The target is a GIY-YIG domain-containing protein from an Acidobacteriota bacterium, possibly just one domain of it. The binder is a nanobody.

Target sequence: MLNSTSETNETRLWTVYLIECQDGTYYCGVCLLERLELRIAEHNSGKGARYTSARYPVKLITSTKGLNKQQAYRLEYRVKKMRRDKKIACLKNYRT

Starting nanobody: EVQLVESGGGLVQAGGSLRLSCVASGIGLISSLAAWYRQPPGNERDWVATIVKEITLYADSVKGRFTVSRDNAKNTLYLQMNSLEPEDTATYYCWDWTKYIWGQGTLVTVSS

Computed backbone of the complex, before any changes:
């Protein structure tokens, strides 16, 4: 059966997300799309990342639609380097 | 405006049980991601338990004693607290991450 097996394997979808920490700073991360809610819960329990462990609770600002792994990690890297005021627009534009 | 209202707190002897409730008023159901936190007197607010869809997570200090659950028909988040210890004394708050709001809290006092 000719499904694109590489697309099927790559359809384990990833998301790049942006959260606002309790101190007003932003954190950008990447995870499997299906785990986004659980990942936010980890941040909010102090078990997500070193940066967020002292800055919870956090608020989800935005996230991308599903991306393949390479796209997601590249986007995360790019967003981490951006000025604060550009991060939200970047991620929202990438959703379309 | 959405409000979260916690209830079910009170004075209980060590080893006892309480069930806390959190009801969302106004718009919609409590989201798929909701949590309980607690603030002991004079201390910072600490995470207790989280429910994400069917998955539950617990702080180490409460595992095996507390159970978080949700009743979507009643728009209610629950925290069943068993084998209570004096260290569980705190004001308990529910949290809904999509609405980024806290309730007023419900006080639990566990006497030795």
């Amino acid at each position: 059966m000719l499904n694109s097996t590489s697309e099927t394997n790559e359809t384990r979808l990833w998301t790049v997300y942006l959260i606002e920490c309790q101190d007003g700073t932003y954190y950008c991360g990447v995870c499997l799309l299906e785990r986004l809610e659980l990942r936010i819960a980890e941040h909010n329990s102090g078990k997500g990342a070193r940066y967020t462990s002292a800055r919870y609770p956090v608020k989800l600002i935005t996230s991308t639609k599903g991306l393949n792994k390479q796209q997601a990690y590249r986007l995360e890297y790019r967003v981490k380097k951006m000025r604060r005021d550009k991060k939200i627009a970047c991620l929202k534009n990438y959703r379309t | 405006e959405v409000q979260l209202v916690e209830s079910g707190g009170g004075l209980v002897q060590a080893g006892g049980s309480l069930r806390l409730s959190c009801v969302a008023s106004g718009i919609g159901l409590i989201s798929s991601l909701a949590a309980w936190y607690r603030q002991p007197p004079g201390n910072e607010r600490d995470w207790v338990a989280t429910i994400v869809k069917e998955i539950t997570l617990y702080a180490d200090s409460v595992k095996g004693r507390f159970t978080v659950s949700r009743d979507n028909a009643k728009n209610t988040l629950y925290l069943q607290m068993n084998s209570l210890e004096p260290e569980d004394t705190a004001t308990y708050y529910c949290w809904d991450w999509t609405k980024y709001i806290w309730g007023q809290g419900t006080l639990v006092t566990v006497s030795s």

The site combines helical target residues (E34, E37, L38, I40, A41, N44, S45), loop residues (K47, Y56, P57, V58) and K59 on a strand. Numbering runs sequentially along each chain, without an antibody scheme, and every change is in the binder. All structures and outcomes here are computed, and none has been checked by experiment.

## Variant 1

What does L33R/Y58F/W95E, with a change in each binding loop (CDR), do to the starting design?

Prediction: It underperforms in silico. Two hydrophobic side chains become charged and a tyrosine loses its hydroxyl. Neither design docks reliably, so contacts cannot explain the result.

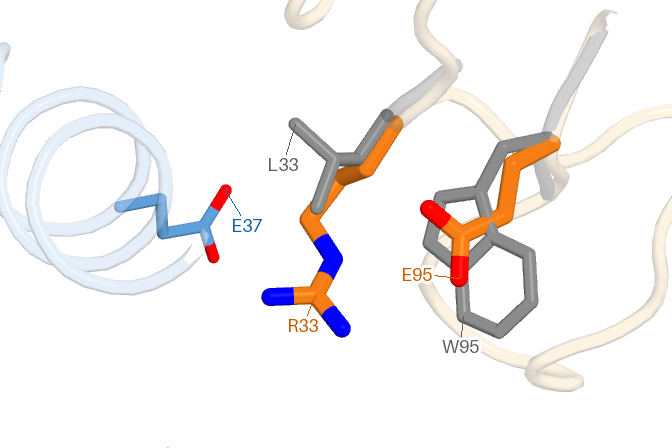
L33R and W95E near target E37, with the old binder laid onto the new pose; old side chains are gray, new ones orange and target residues blue. Each close-up shows one of several predicted models, with close polar atoms joined by dashes; the text follows the consensus of the predictions, so the two can differ.

## Variant 2

How does Y100R in CDR3 fare?

Prediction: It underperforms the start. A flexible cation replaces an aromatic ring, and the binder's placement remains uncertain.

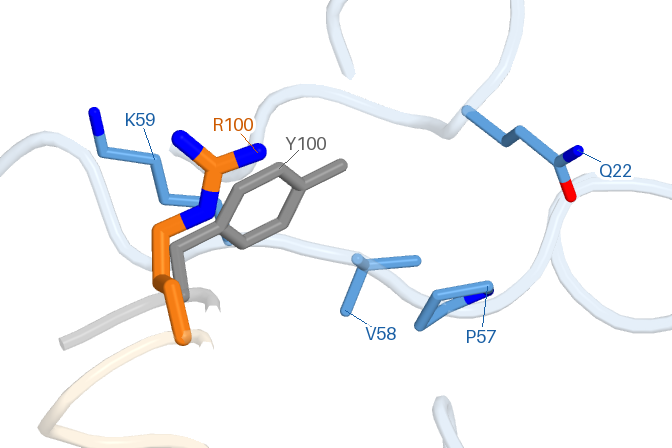
Y100R beside target Q22, P57, V58 and K59.

## Variant 3

What about Y100F at the same position?

Prediction: It ties with the start and is not kept. The model does now place the binder, with F100 against target V58 and K59, but this brings no overall gain.

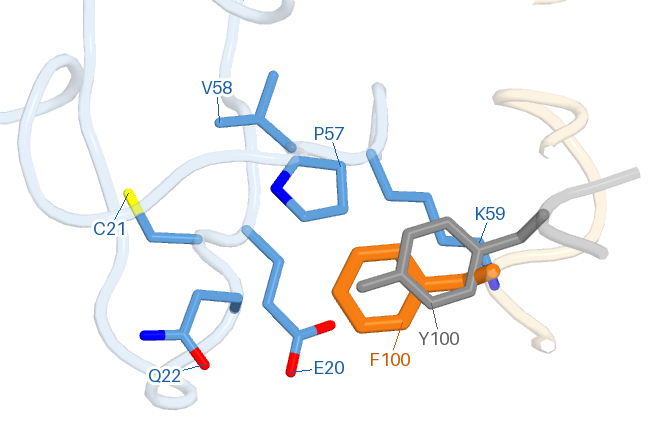
Y100F with target residues including P57, V58 and K59.

## Variant 4

What happens with the pair L33R/Y100F?

Prediction: The pair underperforms the start and has no dependable pose. Since Y100F alone is neutral, the long, charged arginine in CDR1 is the likely liability.

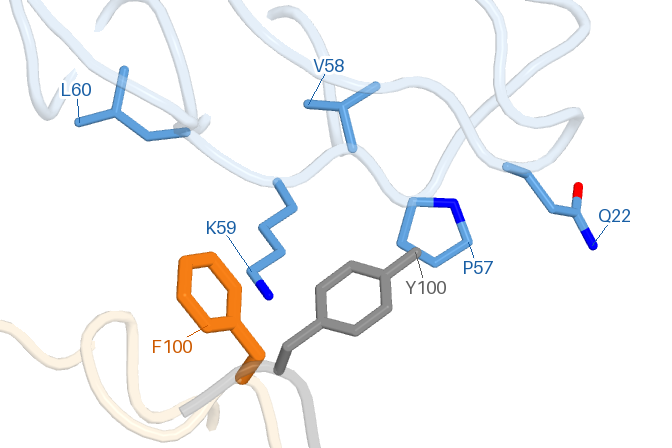
Y100F near target Q22 and P57 through L60.

## Variant 5

How does CDR2 respond to I55E/L57G?

Prediction: In silico, this underperforms the start. Two hydrophobic residues give way to an acid and a glycine, with no trustworthy contacts to interpret.

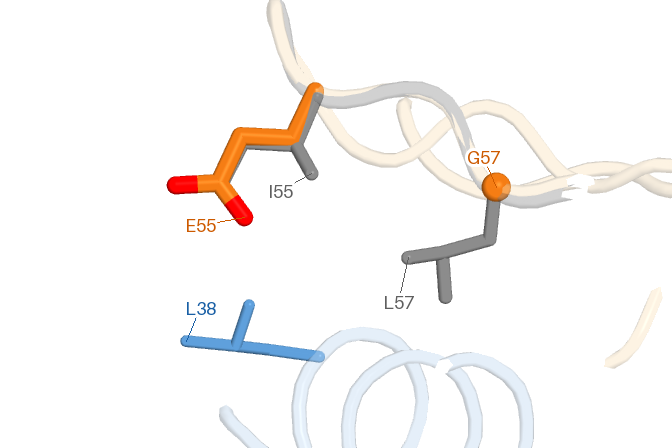
I55E and L57G near target L38, with the old binder laid onto the new pose.

## Variant 6

And I55G/L57I at those same positions?

Prediction: The start outperforms it. Position 55 loses its side chain and 57 changes its branching, but the docking is too uncertain to say which matters.

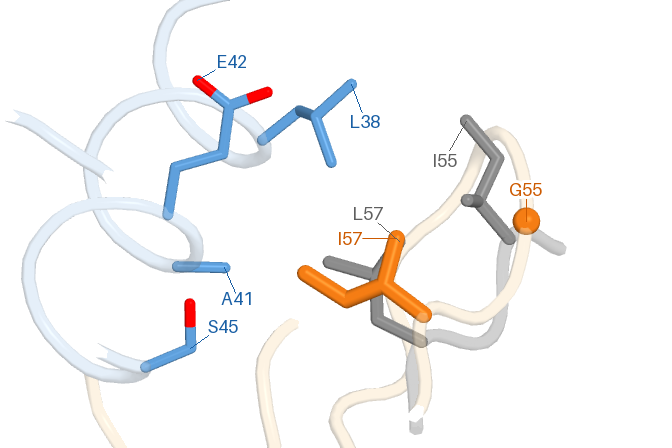
I55G and L57I with target L38, A41, E42 and S45.

## Variant 7

What comes of S32R/W97F/Y100Q?

Prediction: It underperforms the start. CDR1 gains a charge and CDR3 loses aromatic surface, and no settled pose emerges to show why this hurts.

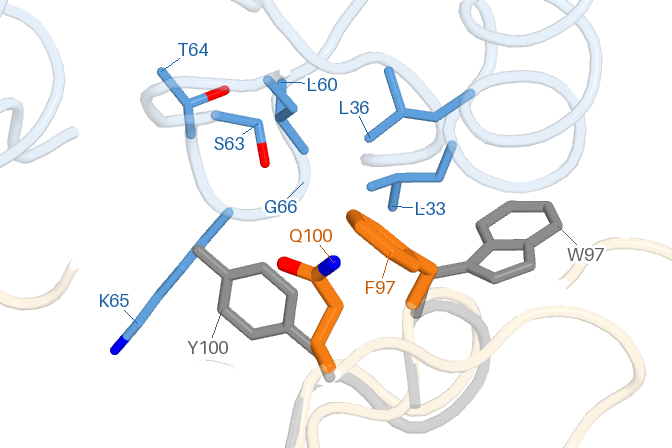
W97F and Y100Q near target L33, L36, L60 and S63 through G66, with the old binder laid onto the new pose.

## Variant 8

What does W97R do alone?

Prediction: Arginine underperforms the original tryptophan. This CDR3 position may not suit a positive charge, though there are no reliable contacts to confirm that.

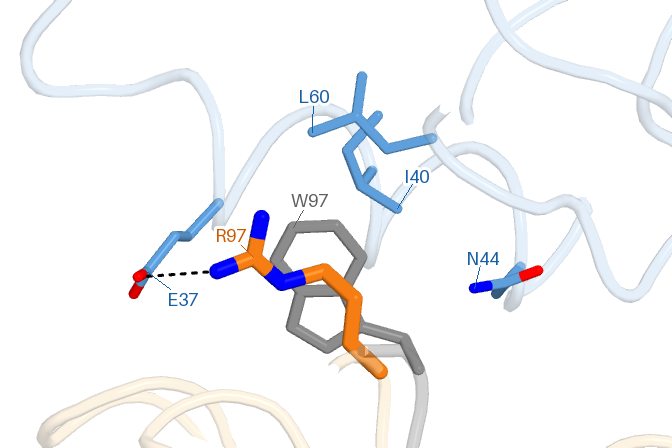
W97R among target E37, I40, N44 and L60.

## Variant 9

How does S32N/L33V/W97V compare?

Prediction: It underperforms, leaving the start as the best design so far. Valine shortens two hydrophobic side chains, but the placement stays unresolved, as does the cause.

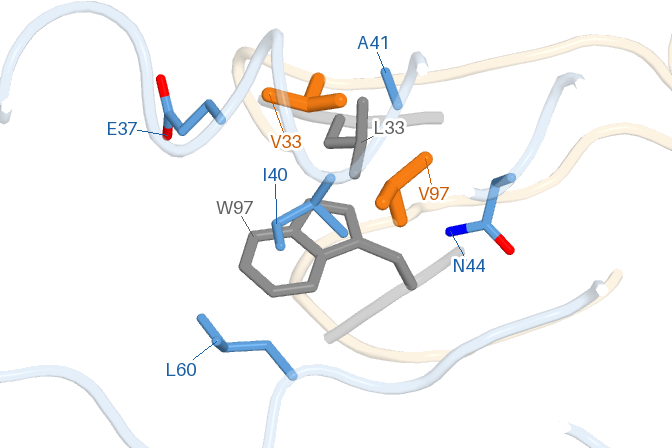
L33V and W97V with target E37, I40, A41, N44 and L60.

## Variant 10

What is the effect of T50I/W97Q/Y100F?

Prediction: It outperforms the start by a wide margin in silico, and all three changes carry forward. The binder now adopts a well-defined pose. In CDR2, I50 rests on target A41, N44 and S45. Binder Q97 lies against target I40 and hydrogen bonds to N44 and the backbone of V58, while F100 meets target K59.

Isoleucine plausibly covers the small helix side chains better than threonine, and glutamine's amide can both donate and accept hydrogen bonds. Y100F alone is neutral, so the gain seems to need at least one of the other changes, but their shares cannot be separated.

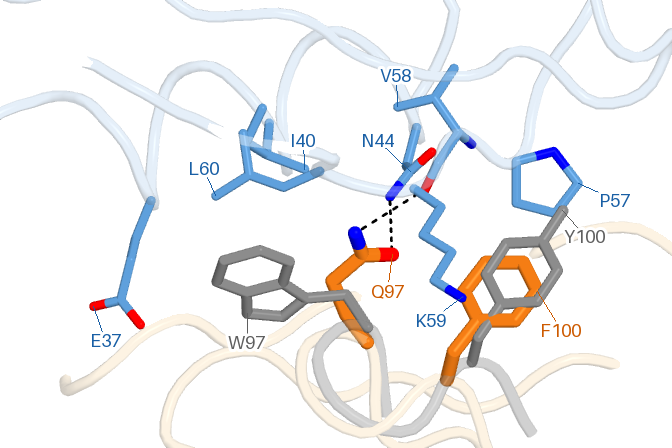
W97Q and Y100F with target residues including I40, N44, V58 and K59.

## Variant 11

On this new background, what does L33K/V52T/F100I do?

Prediction: It badly underperforms the best design so far, and the defined pose is lost. Before, binder L33 touches target I40 and A41, V52 touches E37 and L38, and F100 touches K59. Adding a charge and a hydroxyl while removing a ring may disturb all three patches, so no single change can be blamed.

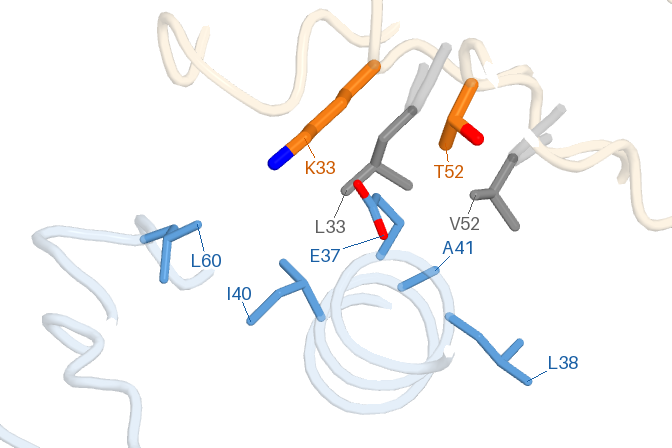
L33K and V52T near target E37, L38, I40 and A41.

## Variant 12

How does G28S/L33T in CDR1 fare?

Prediction: It outperforms the best design so far, and both changes are kept. Where L33 leans on target I40 and A41, T33 sits against E37 and hydrogen bonds to it through both side chain and backbone. Binder Q97 trades its bond to the target's V58 backbone for bonds to the backbones of E37 and A41, and F100 gains contact with target P57.

A small hydroxyl side chain suits a neighboring carboxylate, and position 28 makes no lasting contact before or after. L33T is thus the likelier contributor, although it is not tested alone.

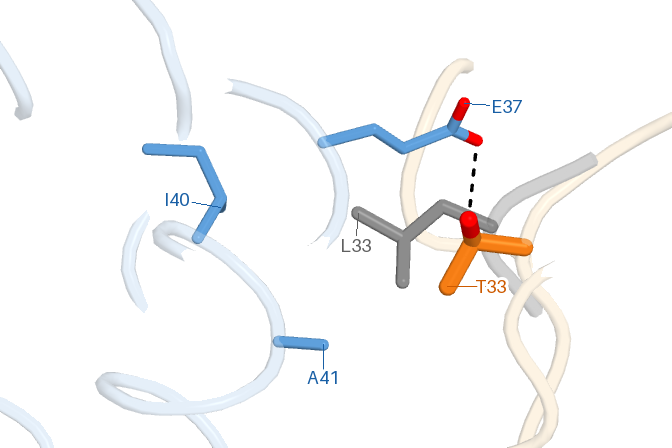
L33T beside target E37, I40 and A41.

## Variant 13

What follows from T33K/I50V/I55L?

Prediction: This variant underperforms severely and no longer docks convincingly. It alters T33, which bonds to target E37; I50, which covers A41, N44 and S45; and I55, which touches L38. Lysine might seem a natural partner for E37, yet both variants carrying K33 lose the pose. It may be too long for this spot, though the accompanying changes could also be responsible.

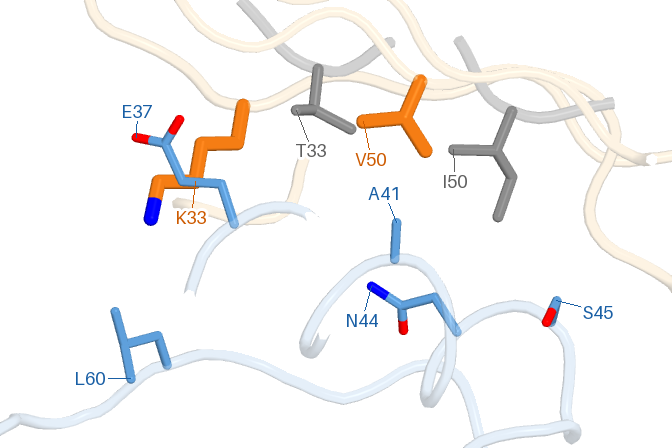
T33K and I50V with target E37, A41, N44 and S45.

## Variant 14

What does I50S do by itself?

Prediction: It roughly matches the best design so far, and I50 stays. Serine gives up isoleucine's contacts with target A41, N44 and S45. Also lost are the hydrogen bonds from binder D46 to target Y56 and from Q97 to N44, along with L57's contact with A41. Binder Y37 newly meets target Y56, which may compensate in part, but the contacts do not fully explain the tie. Isoleucine appears dispensable in this background.

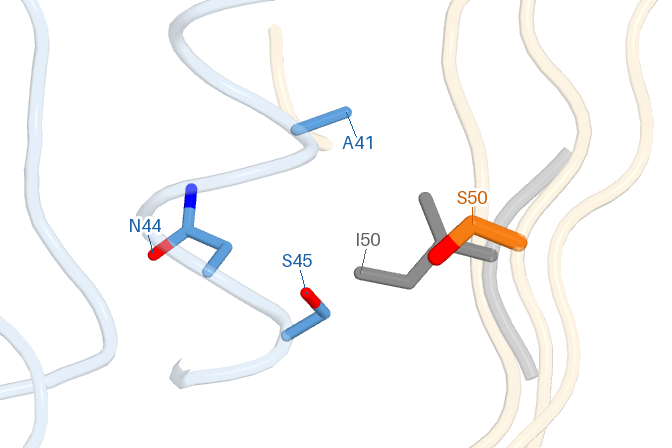
I50S facing target A41, N44 and S45.

## Variant 15

Does K53R in CDR2 make a difference?

Prediction: The two designs come out about level, so K53 stays. Lysine only grazes target E37, whereas arginine forms a salt bridge with it. The cost of taking both charges out of water may cancel the expected attraction.

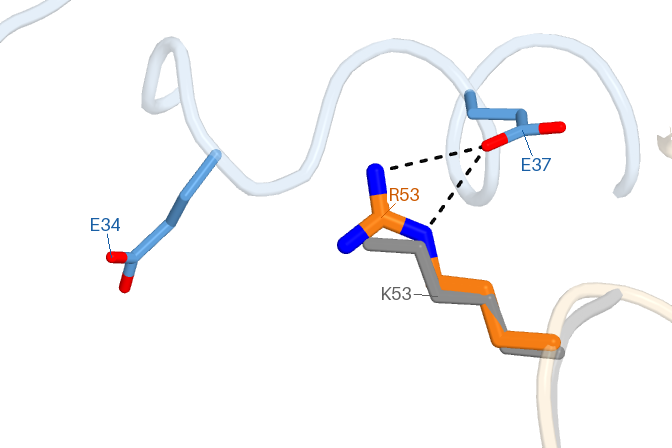
K53R near target E34 and E37.

## Variant 16

How does W95F in CDR3 compare?

Prediction: Phenylalanine outperforms tryptophan in silico and is carried forward. W95 contacts target N44 and P57, while F95 keeps only P57. Binder T33 also loses its packing and backbone hydrogen bond with target E37. These losses do not explain a gain; perhaps the smaller ring fits more easily between helix and loop.

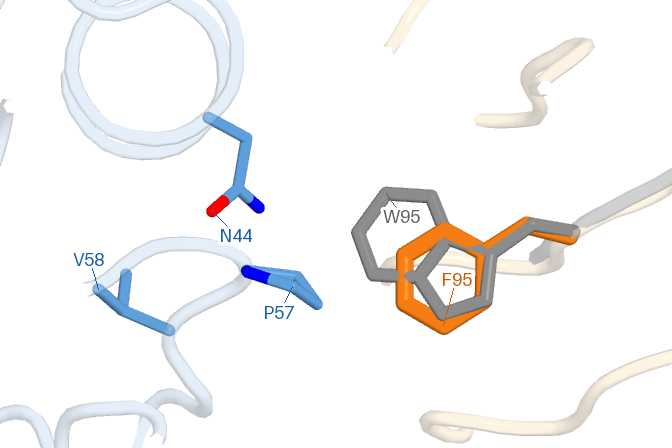
W95F with target N44, P57 and V58.

## Variant 17

What does K99L in CDR3 bring?

Prediction: Performance is essentially unchanged, and the change is not kept. Neither side chain holds a contact with the target, which probably explains the indifference.

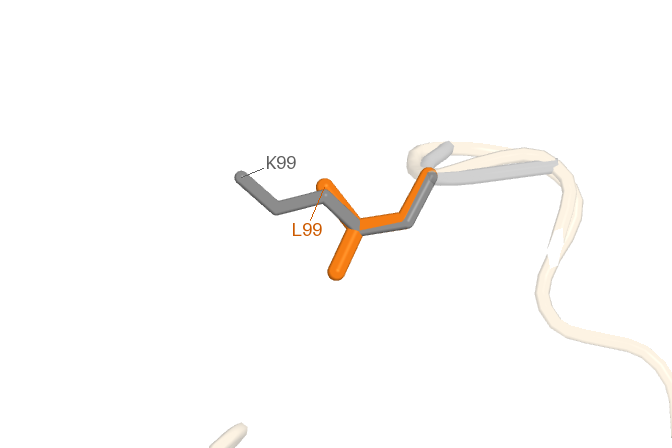
K99L, with no target residue close enough to be drawn.

## What the predictions favor

The best design overall is variant 16, which carries G28S/L33T/T50I/W95F/W97Q/Y100F. It far outperforms the start in silico, and its interface is modelled with confidence.

Final sequence: EVQLVESGGGLVQAGGSLRLSCVASGISLISSTAAWYRQPPGNERDWVAIIVKEITLYADSVKGRFTVSRDNAKNTLYLQMNSLEPEDTATYYCFDQTKFIWGQGTLVTVSS

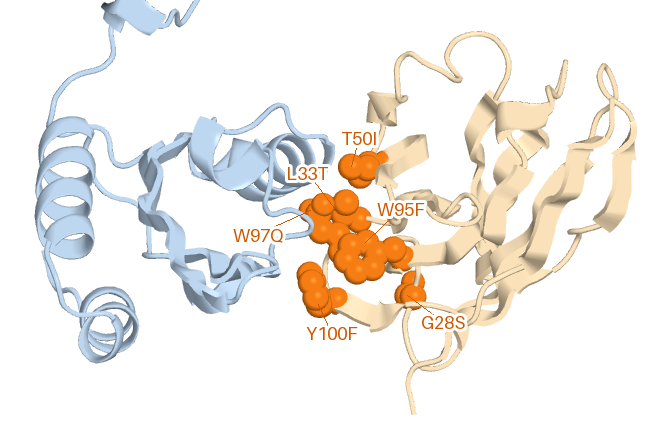
The whole final complex, with the target pale blue, the binder pale orange and side chains that differ from the start as orange spheres.

Against the target helix, the predictions favor neutral hydrogen-bonding groups flanked by modest hydrophobic ones. Binder Q97 lies on target I40 and A41 and bonds to N44 and the E37 backbone. Binder V52 covers E37 and L38, L57 meets A41, and I50 spans A41, N44 and S45, although serine is tolerated at 50. Threonine is favored at 33, in company with S28, even though its contacts fade in the final model.

Against the target's loop and strand, the favored design uses aromatic rings: F95, preferred over tryptophan, on P57, and F100 across P57, V58 and K59. The nanobody framework takes part too. D46 hydrogen bonds to target Y56, and W47 rests on S45 and Y56 while bonding to the S45 backbone. Framework K63 lies near target K47, a possible repulsion that remains untested.

The predictions argue against long cations at binder position 33 and, in the starting background, against arginine at 97 or 100. Variants with glycine at 55 or 57 also underperform, though other changes accompany them. An extra salt bridge from 53 or a leucine at 99 offers no predicted advantage.